# A minibinder against a strand edge and helix of mouse CD69

A tyrosine on a helix, lying beside the edge of a β-sheet, marked this site on the C-type lectin domain of mouse early activation antigen CD69. All structures and outcomes were computed rather than measured, with each change judged by how favorable its predicted interface appeared.

Target sequence: YKRTCYFFSTTTKSWALAQRSCSEDAATLAVIDSEKDMTFLKRYSGELEHWIGLKNEANQTWKWANGKEFNSWFNLTGSGRCVSVNHKNVTAVDCEANFHWVCS

Starting binder, 70 residues: MWKTLKKSAVLLDSGEIVIVELILLGGEYYYRVASSLSDKPMVVSADEEDLEEETFKKNAKKFAKQFVAN

Modelled complex:
């Protein structure tokens, strides 16, 4: 039985700085592999925006923080290059926004 | 937003107190692990077996130690 472990920040940072914070703990911004985990992250996040480990590369390819390409198993809305979640939405937003974040 | 089903305050050898909760959120079970010394609560997936008192106590100690080791 393998357990999934997430860390939720109590402060806010840009996407790049949040990723650096995760790396200091030998983690990455959250890579989400299932609807169950996405549902959990959305519910736990509540109304506050939280960065996850999904970013659009310069060649318009969406990639997870672990380097895997995003296979579009959920829909993204918005026009930014970095992805955040709250209890209602999974949104592509400006990477310089200051949001909470999730490491895994 | 979540419902706490079990809660333990784990006192570590360092003197740090770590609060470990078994919570129900969206029909699923989780451990929530936090202390005043950290700005990043840890959340670990769980299941119905974790409701058993000895299982909860054992895992609460384990996760409290894991939490401070990170």
């Amino acid at each position: 039985y393998k357990r999934t472990c997430y860390f939720f920040s109590t402060t806010t940072k840009s996407w790049a700085l949040a990723q650096r914070s995760c790396s200091e703990d030998a983690a990455t911004l959250a890579v989400i592999d299932s609807e169950k985990d996405m549902t959990f992250l959305k519910r736990y996040s509540g109304e506050l925006e939280h960065w996850i480990g999904l970013k659009n590369e310069a060649n318009q390819t969406w990639k997870w923080a672990n380097g895997k390409e995003f296979n579009s198993w959920f829909n993204l809305t918005g026009s930014g290059r970095c992805v955040s979640v709250n209890h209602k939405n999974v949104t592509a937003v400006d990477c310089e926004a200051n949001f909470h974040w999730v490491c895994s | 937003m979540w419902k706490t089903l079990k809660k333990s305050a784990v006192l570590l050898d360092s003197g740090e107190i770590v609060i470990v909760e078994l919570i129900l959120l969206g029909g699923e079970y989780y451990y929530r692990v936090a202390s005043s010394l950290s700005d990043k609560p840890m959340v670990v997936s769980a299941d119905e077996e974790d409701l058993e008192e000895e299982t909860f106590k054992k895992n609460a100690k384990k996760f409290a130690k894991q939490f401070v080791a990170n």

That tyrosine was target Tyr44, on the same helical face as Phe40 and Arg43. Binder residues Leu25, Tyr30 and Arg32 met this face, while the binder's fourth strand paired with target Thr4, Tyr6 and Phe8. Each mutant was made from the template, the best design at that point, and compared with it. All changes were in the binder.

## Around target Arg3 and Thr4

The first mutant carried p.Asn59Ile, at a helix position that only grazed target Arg3. It ranked lower, and no reliable binding arrangement emerged. So faint a contact did little to explain the loss.

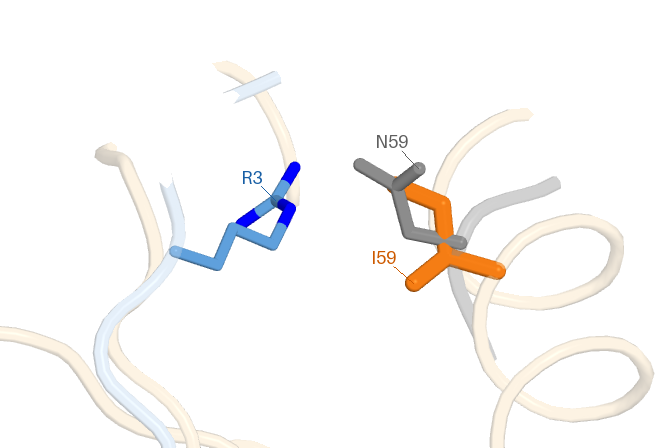
The p.Asn59Ile change near Arg3, with the old side chain in gray, the new one in orange and target residues in blue. Each close-up shows one of several predicted models, with close polar atoms joined by dashes; a bond that most other predictions lack is treated as absent in the text.

The change p.Ser45Glu replaced a fourth-strand serine that hydrogen-bonded with target Arg3 and Thr4. Predicted affinity decreased, and the binder's placement became uncertain. A long, charged side chain may have fitted poorly so close to the target backbone.

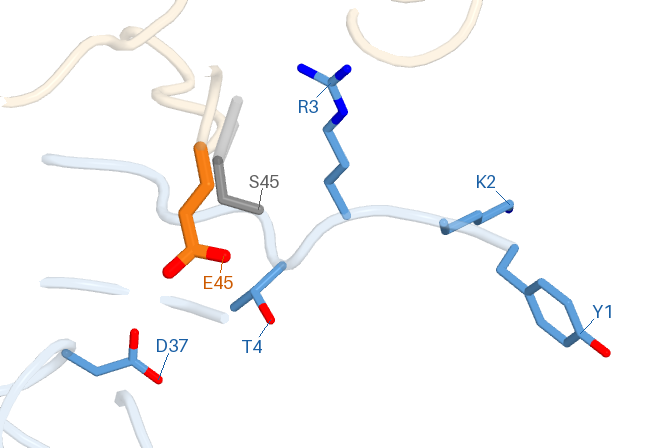
The p.Ser45Glu change with target Lys2, Arg3, Thr4 and Asp37.

Next, p.Ser45Thr altered the same hydrogen-bonding serine. This mutant ranked higher and became the template. Thr45 kept the bonds to target Arg3 and Thr4 and also nestled against Thr4. Threonine retains the hydroxyl, adds a methyl group and favors β-strands, all of which plausibly helped.

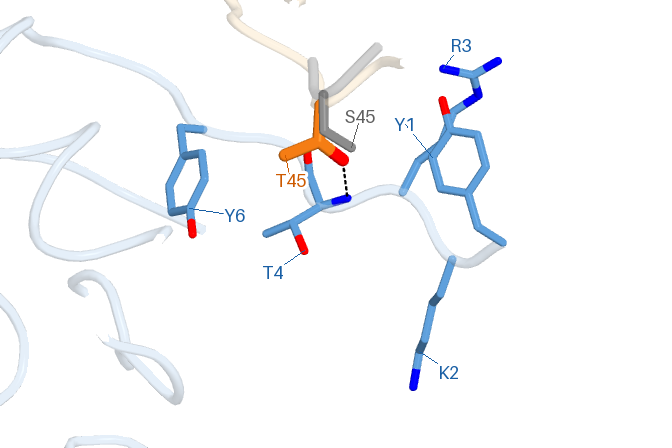
The p.Ser45Thr change with target Arg3, Thr4 and Tyr6.

One position earlier, p.Val44Ala shortened a side chain that rested against target Arg3 and Cys5. Predicted affinity decreased, with no dependable model of the complex. Alanine probably gave up both nonpolar contact and valine's preference for strands.

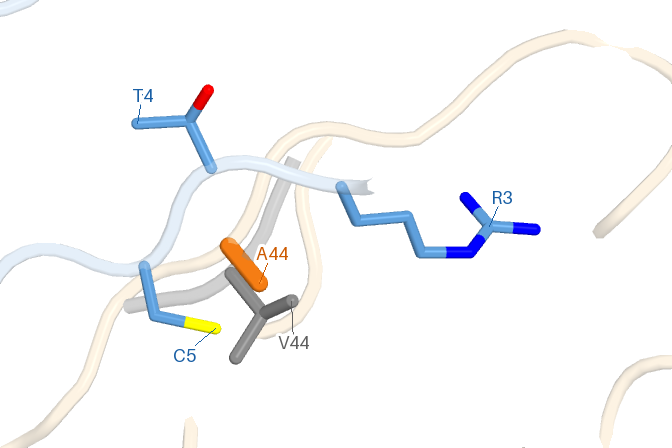
The p.Val44Ala change opposite target Arg3, Thr4 and Cys5.

## The target helix and the strand beside it

One mutant combined p.Arg32His and p.Glu49Asp. Arg32, on the third strand, hydrogen-bonded to target Tyr44, whereas loop residue Glu49 had no consistent partner. The pair ranked lower. His32 kept the bond and lay against Tyr44, and binder Pro41 gained contact with target Phe8, but binder Met1 and Leu25 lost touch with Tyr44. Asp49 had no consistent partner either. The losses may have outweighed the gains.

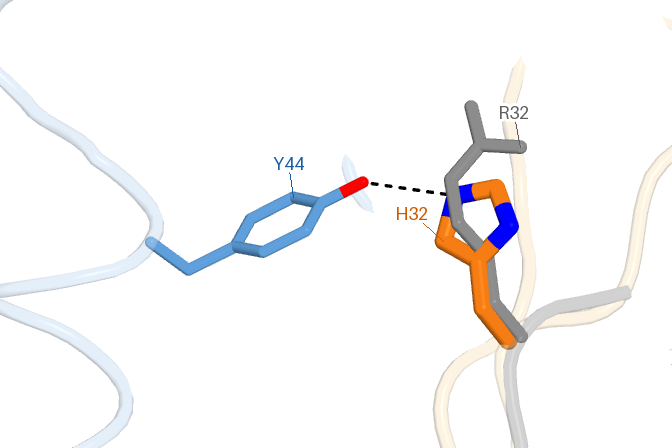
The p.Arg32His change beside target Tyr44.

The changes p.Leu25Lys and p.Ala46Ser were made together. Leu25, on the second strand, covered target Phe40, Arg43 and Tyr44, while loop residue Ala46 brushed target Tyr1 and Arg3. Predicted affinity decreased sharply, and the binder could not be placed reliably. Lysine would bring positive charge beside Arg43 and the aromatic rings, although neither change was isolated.

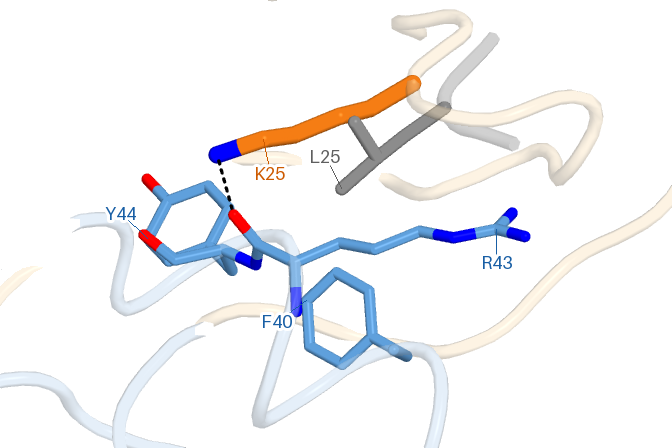
The p.Leu25Lys change facing target Phe40, Arg43 and Tyr44.

Then p.Arg32His was tried alone, again replacing the arginine bonded to target Tyr44. It ranked lower, so a loss did not require Asp49. Histidine both bonded to and leaned on Tyr44, but binder Gly26 lost its backbone hydrogen bond to target Arg43, perhaps through a small shift along the helix.

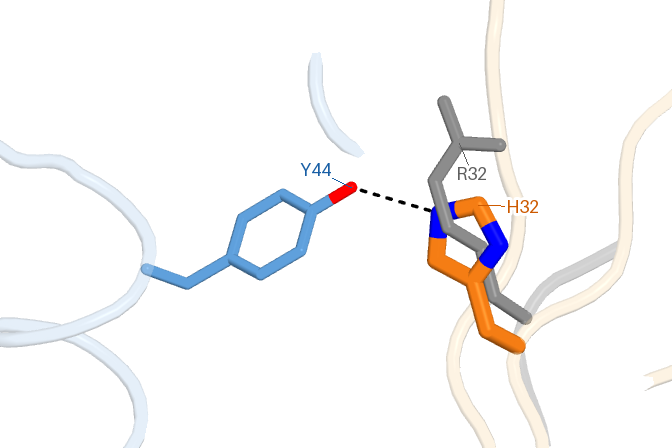
The single p.Arg32His change next to target Tyr44.

Another mutant joined p.Arg32Met, at that same contact with target Tyr44, to p.Met42Ile, at a fourth-strand residue lying against target Cys5 and Phe7. It ranked far lower and yielded no trustworthy complex. Met32 could not reproduce arginine's hydrogen bonding, and branched Ile42 may have lacked methionine's reach, but this mutant could not separate the effects.

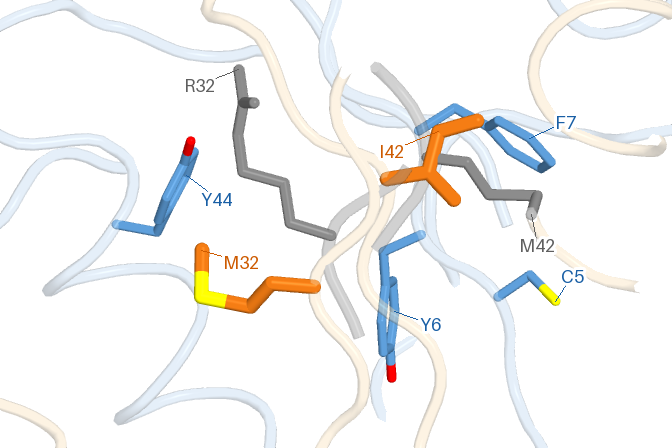
The p.Met42Ile and p.Arg32Met changes with target Cys5, Phe7 and Tyr44.

The change p.Val43Leu enlarged a residue that paired with the backbone of target Tyr6 and sat among target Phe8, Phe40 and Tyr44. Predicted affinity decreased steeply, leaving the binding geometry unresolved. Since leucine is also nonpolar, the aromatic pocket probably demanded valine's compact shape.

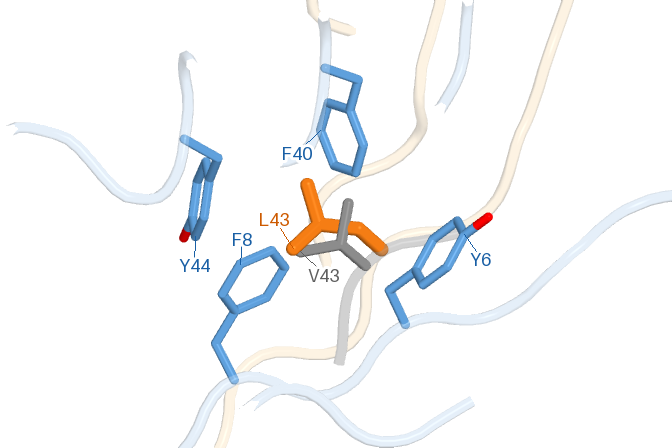
The p.Val43Leu change among target Tyr6, Phe8, Phe40 and Tyr44.

## The paired strand and nearby charges

In p.Thr45Pro, proline replaced the threonine bonded to target Arg3 and Thr4. The mutant ranked far lower, with no credible docked arrangement. Proline has neither a backbone NH nor a hydroxyl, so it likely disrupted this end of the strand pairing.

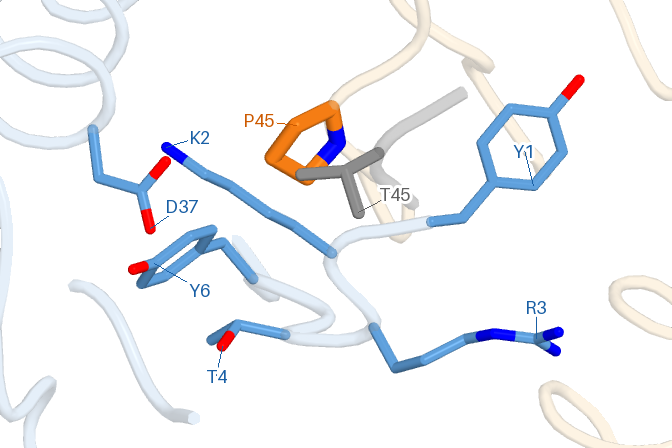
The p.Thr45Pro change with target Arg3, Thr4 and Tyr6.

The next pair was p.Glu28Ile and p.Val43Asp. Glu28, on the third strand, formed a salt bridge with target Lys36, and Val43 occupied the aromatic pocket. A large decrease in predicted affinity followed, and the binder's position was uncertain. Removing the salt bridge and burying a carboxylate could each have contributed.

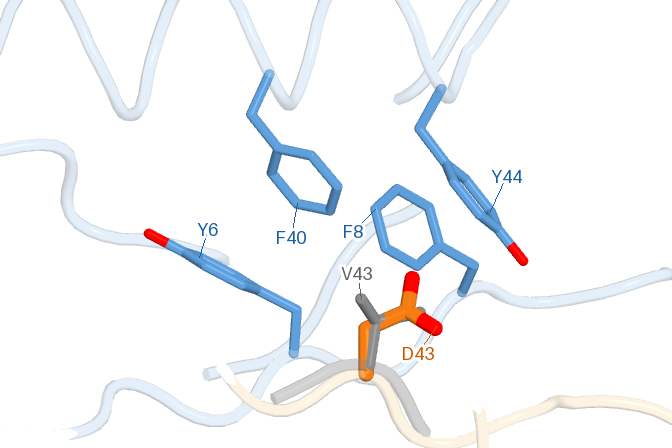
The p.Val43Asp change, laid onto the earlier design's pose, with target Phe8, Phe40 and Tyr44.

With p.Ala46Leu, a larger side chain entered the loop position that skimmed target Tyr1 and Arg3. It ranked lower. Leu46 made only glancing contact with target Lys36. Binder Thr45 and Asp47 gained interactions with target Tyr6 and Lys2, respectively, but Thr45 and Asp50 lost their bonds to target Arg3, and binder Met1 left target Tyr44. The added bulk seemed to have disturbed the hold on Arg3.

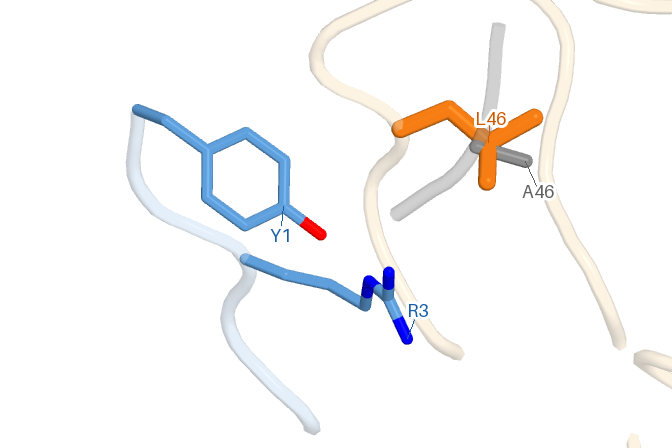
The p.Ala46Leu change near target Tyr1 and Arg3.

## Over target Phe40

The change p.Leu25Glu replaced the leucine spanning target Phe40, Arg43 and Tyr44. Predicted affinity decreased, and no convincing complex formed. Although glutamate might have paired with Arg43, both charges had now appeared in lower-ranking mutants, suggesting that nonpolar cover mattered more here.

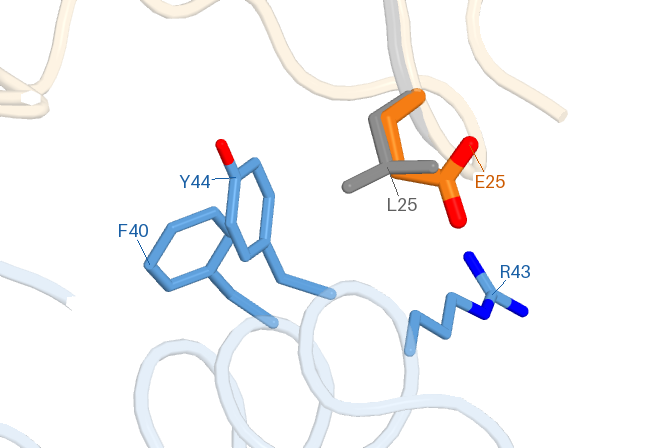
The p.Leu25Glu change, superimposed on the earlier design's pose, with target Phe40, Arg43 and Tyr44.

On the third strand, p.Tyr30Lys exchanged a ring that lay against target Phe40. This mutant ranked much lower and lacked a well-defined placement. A flexible, charged chain was probably a poor partner for the phenyl ring.

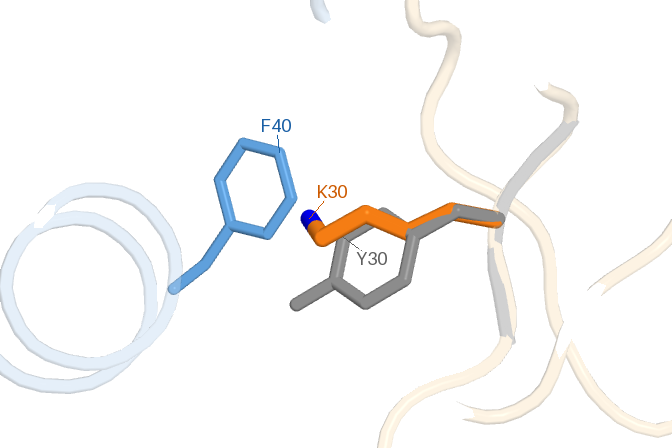
The p.Tyr30Lys change, set onto the earlier design's pose, beside target Phe40.

The same tyrosine was then replaced through p.Tyr30Val. Predicted affinity decreased, though less than with lysine. Val30 still touched target Phe40, now joined by binder Thr45, while binder Met1 lost target Tyr44. A small nonpolar residue apparently made only a partial substitute for the broad ring.

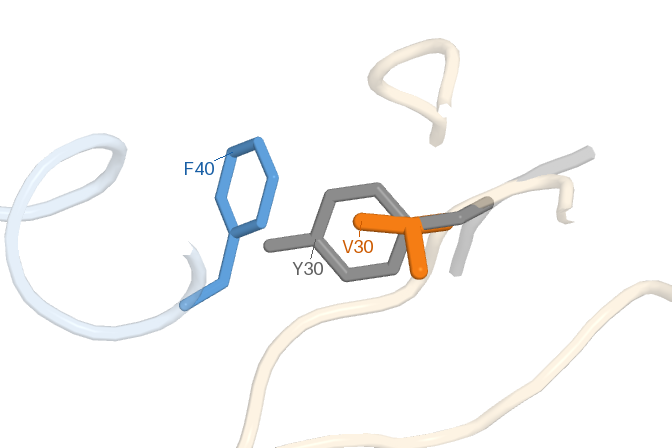
The p.Tyr30Val change against target Phe40.

## From the sheet edge to target Tyr44

The changes p.Met42Ala and p.Asp50Asn altered the methionine against target Cys5 and Phe7 and the loop aspartate salt-bridged to target Arg3. Together they ranked far lower, without a reliable bound model. Lost nonpolar bulk, lost charge or both could have been responsible.

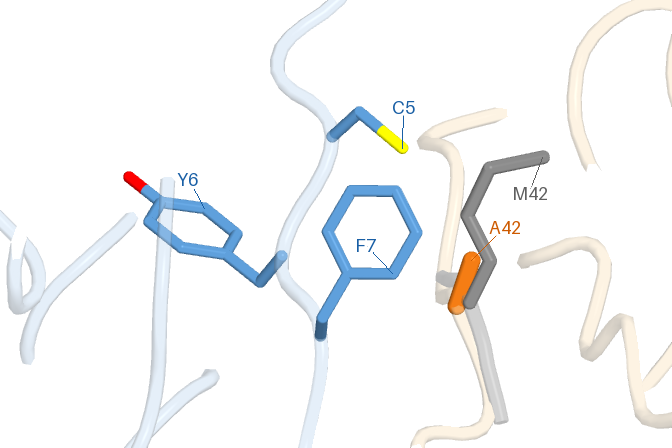
The p.Met42Ala change opposite target Cys5, Tyr6 and Phe7.

On its own, p.Arg32Met replaced the hydrogen-bonding partner of target Tyr44. Predicted affinity decreased and the placement was doubtful, perhaps for want of that bond. The drop was smaller than when p.Met42Ile accompanied it, implying that Ile42 had added a cost of its own.

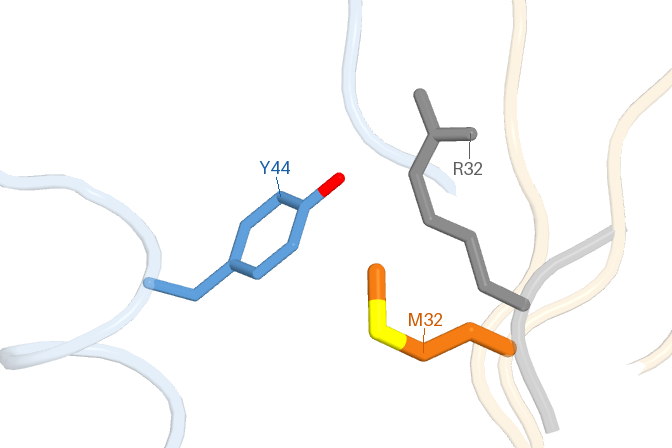
The p.Arg32Met change beside target Tyr44.

The change p.Val43His returned to the valine enclosed by target Phe8, Phe40 and Tyr44. It ranked far lower, with no secure docking. A polar ring was presumably too bulky for the pocket, consistent with the leucine result.

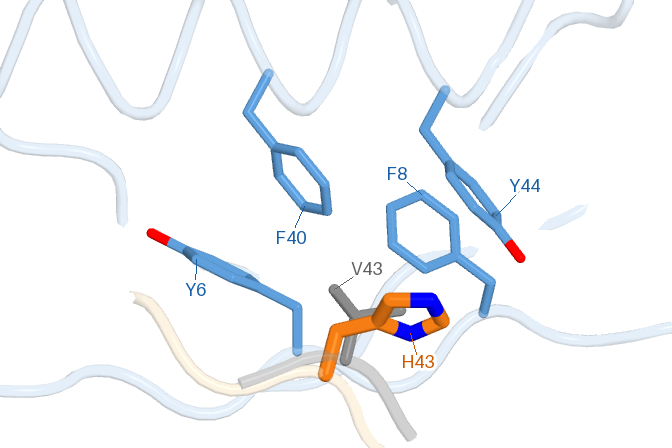
The p.Val43His change among target Phe8, Phe40 and Tyr44.

Another pairing put p.Arg32His with p.Pro41Ile. Arg32 bonded to target Tyr44, and Pro41, on the fourth strand, made a backbone hydrogen bond with target Phe8. Predicted affinity increased greatly, and this mutant became the template. His32 again bonded to and rested on Tyr44, while Ile41 kept the Phe8 bond and reached target Thr10. Binder Lys40 gained contact with target Phe7, and binder Met1 lost Tyr44.

Because His32 alone had ranked lower, the gain probably came from Ile41 or from the combination, though Ile41 was never tried alone. Isoleucine suits a β-strand better than proline and may have steadied the pairing.

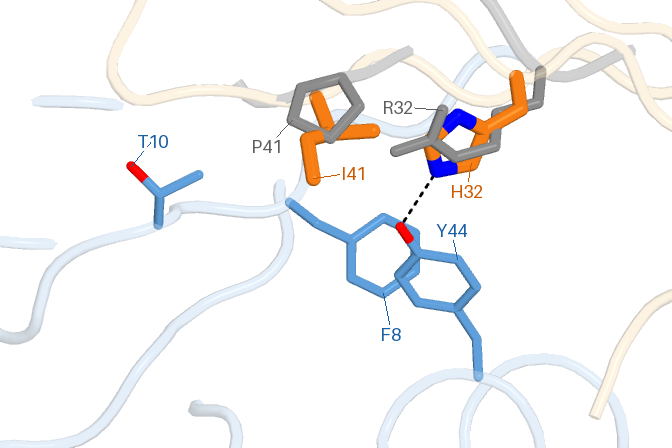
The p.Pro41Ile and p.Arg32His changes with target Phe8, Thr10 and Tyr44.

## The complete interface

The best design carried p.Arg32His, p.Pro41Ile and p.Ser45Thr. It ranked far higher than the starting binder, and its interface was predicted with confidence.

Final binder: MWKTLKKSAVLLDSGEIVIVELILLGGEYYYHVASSLSDKIMVVTADEEDLEEETFKKNAKKFAKQFVAN

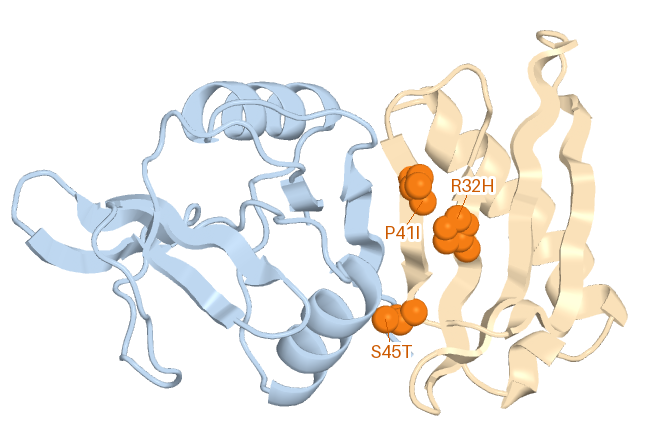
The whole final complex, with the target in pale blue, the binder in pale orange and side chains that differ from the start as orange spheres.

The predictions favored a binder that extended the target's sheet with β-branched residues: isoleucine at 41 beside target Phe8 and Thr10, valine at 43 in the aromatic pocket, valine at 44 against target Arg3, and threonine at 45 bonded to target Thr4. Position 42 appeared to prefer the longer methionine against target Cys5 and Phe7.

Over the target helix, they favored nonpolar Leu25, aromatic Tyr30 and a hydrogen-bonding residue at 32, where histidine ranked higher only alongside Ile41. Binder Glu28 and Asp50 kept salt bridges with target Lys36 and Arg3, although neither was changed alone.

The predictions argued against charge at binder positions 25, 30 or 45, anything larger than valine at 43, alanine at 44, proline at 45, extra bulk at 46 and isoleucine at 59.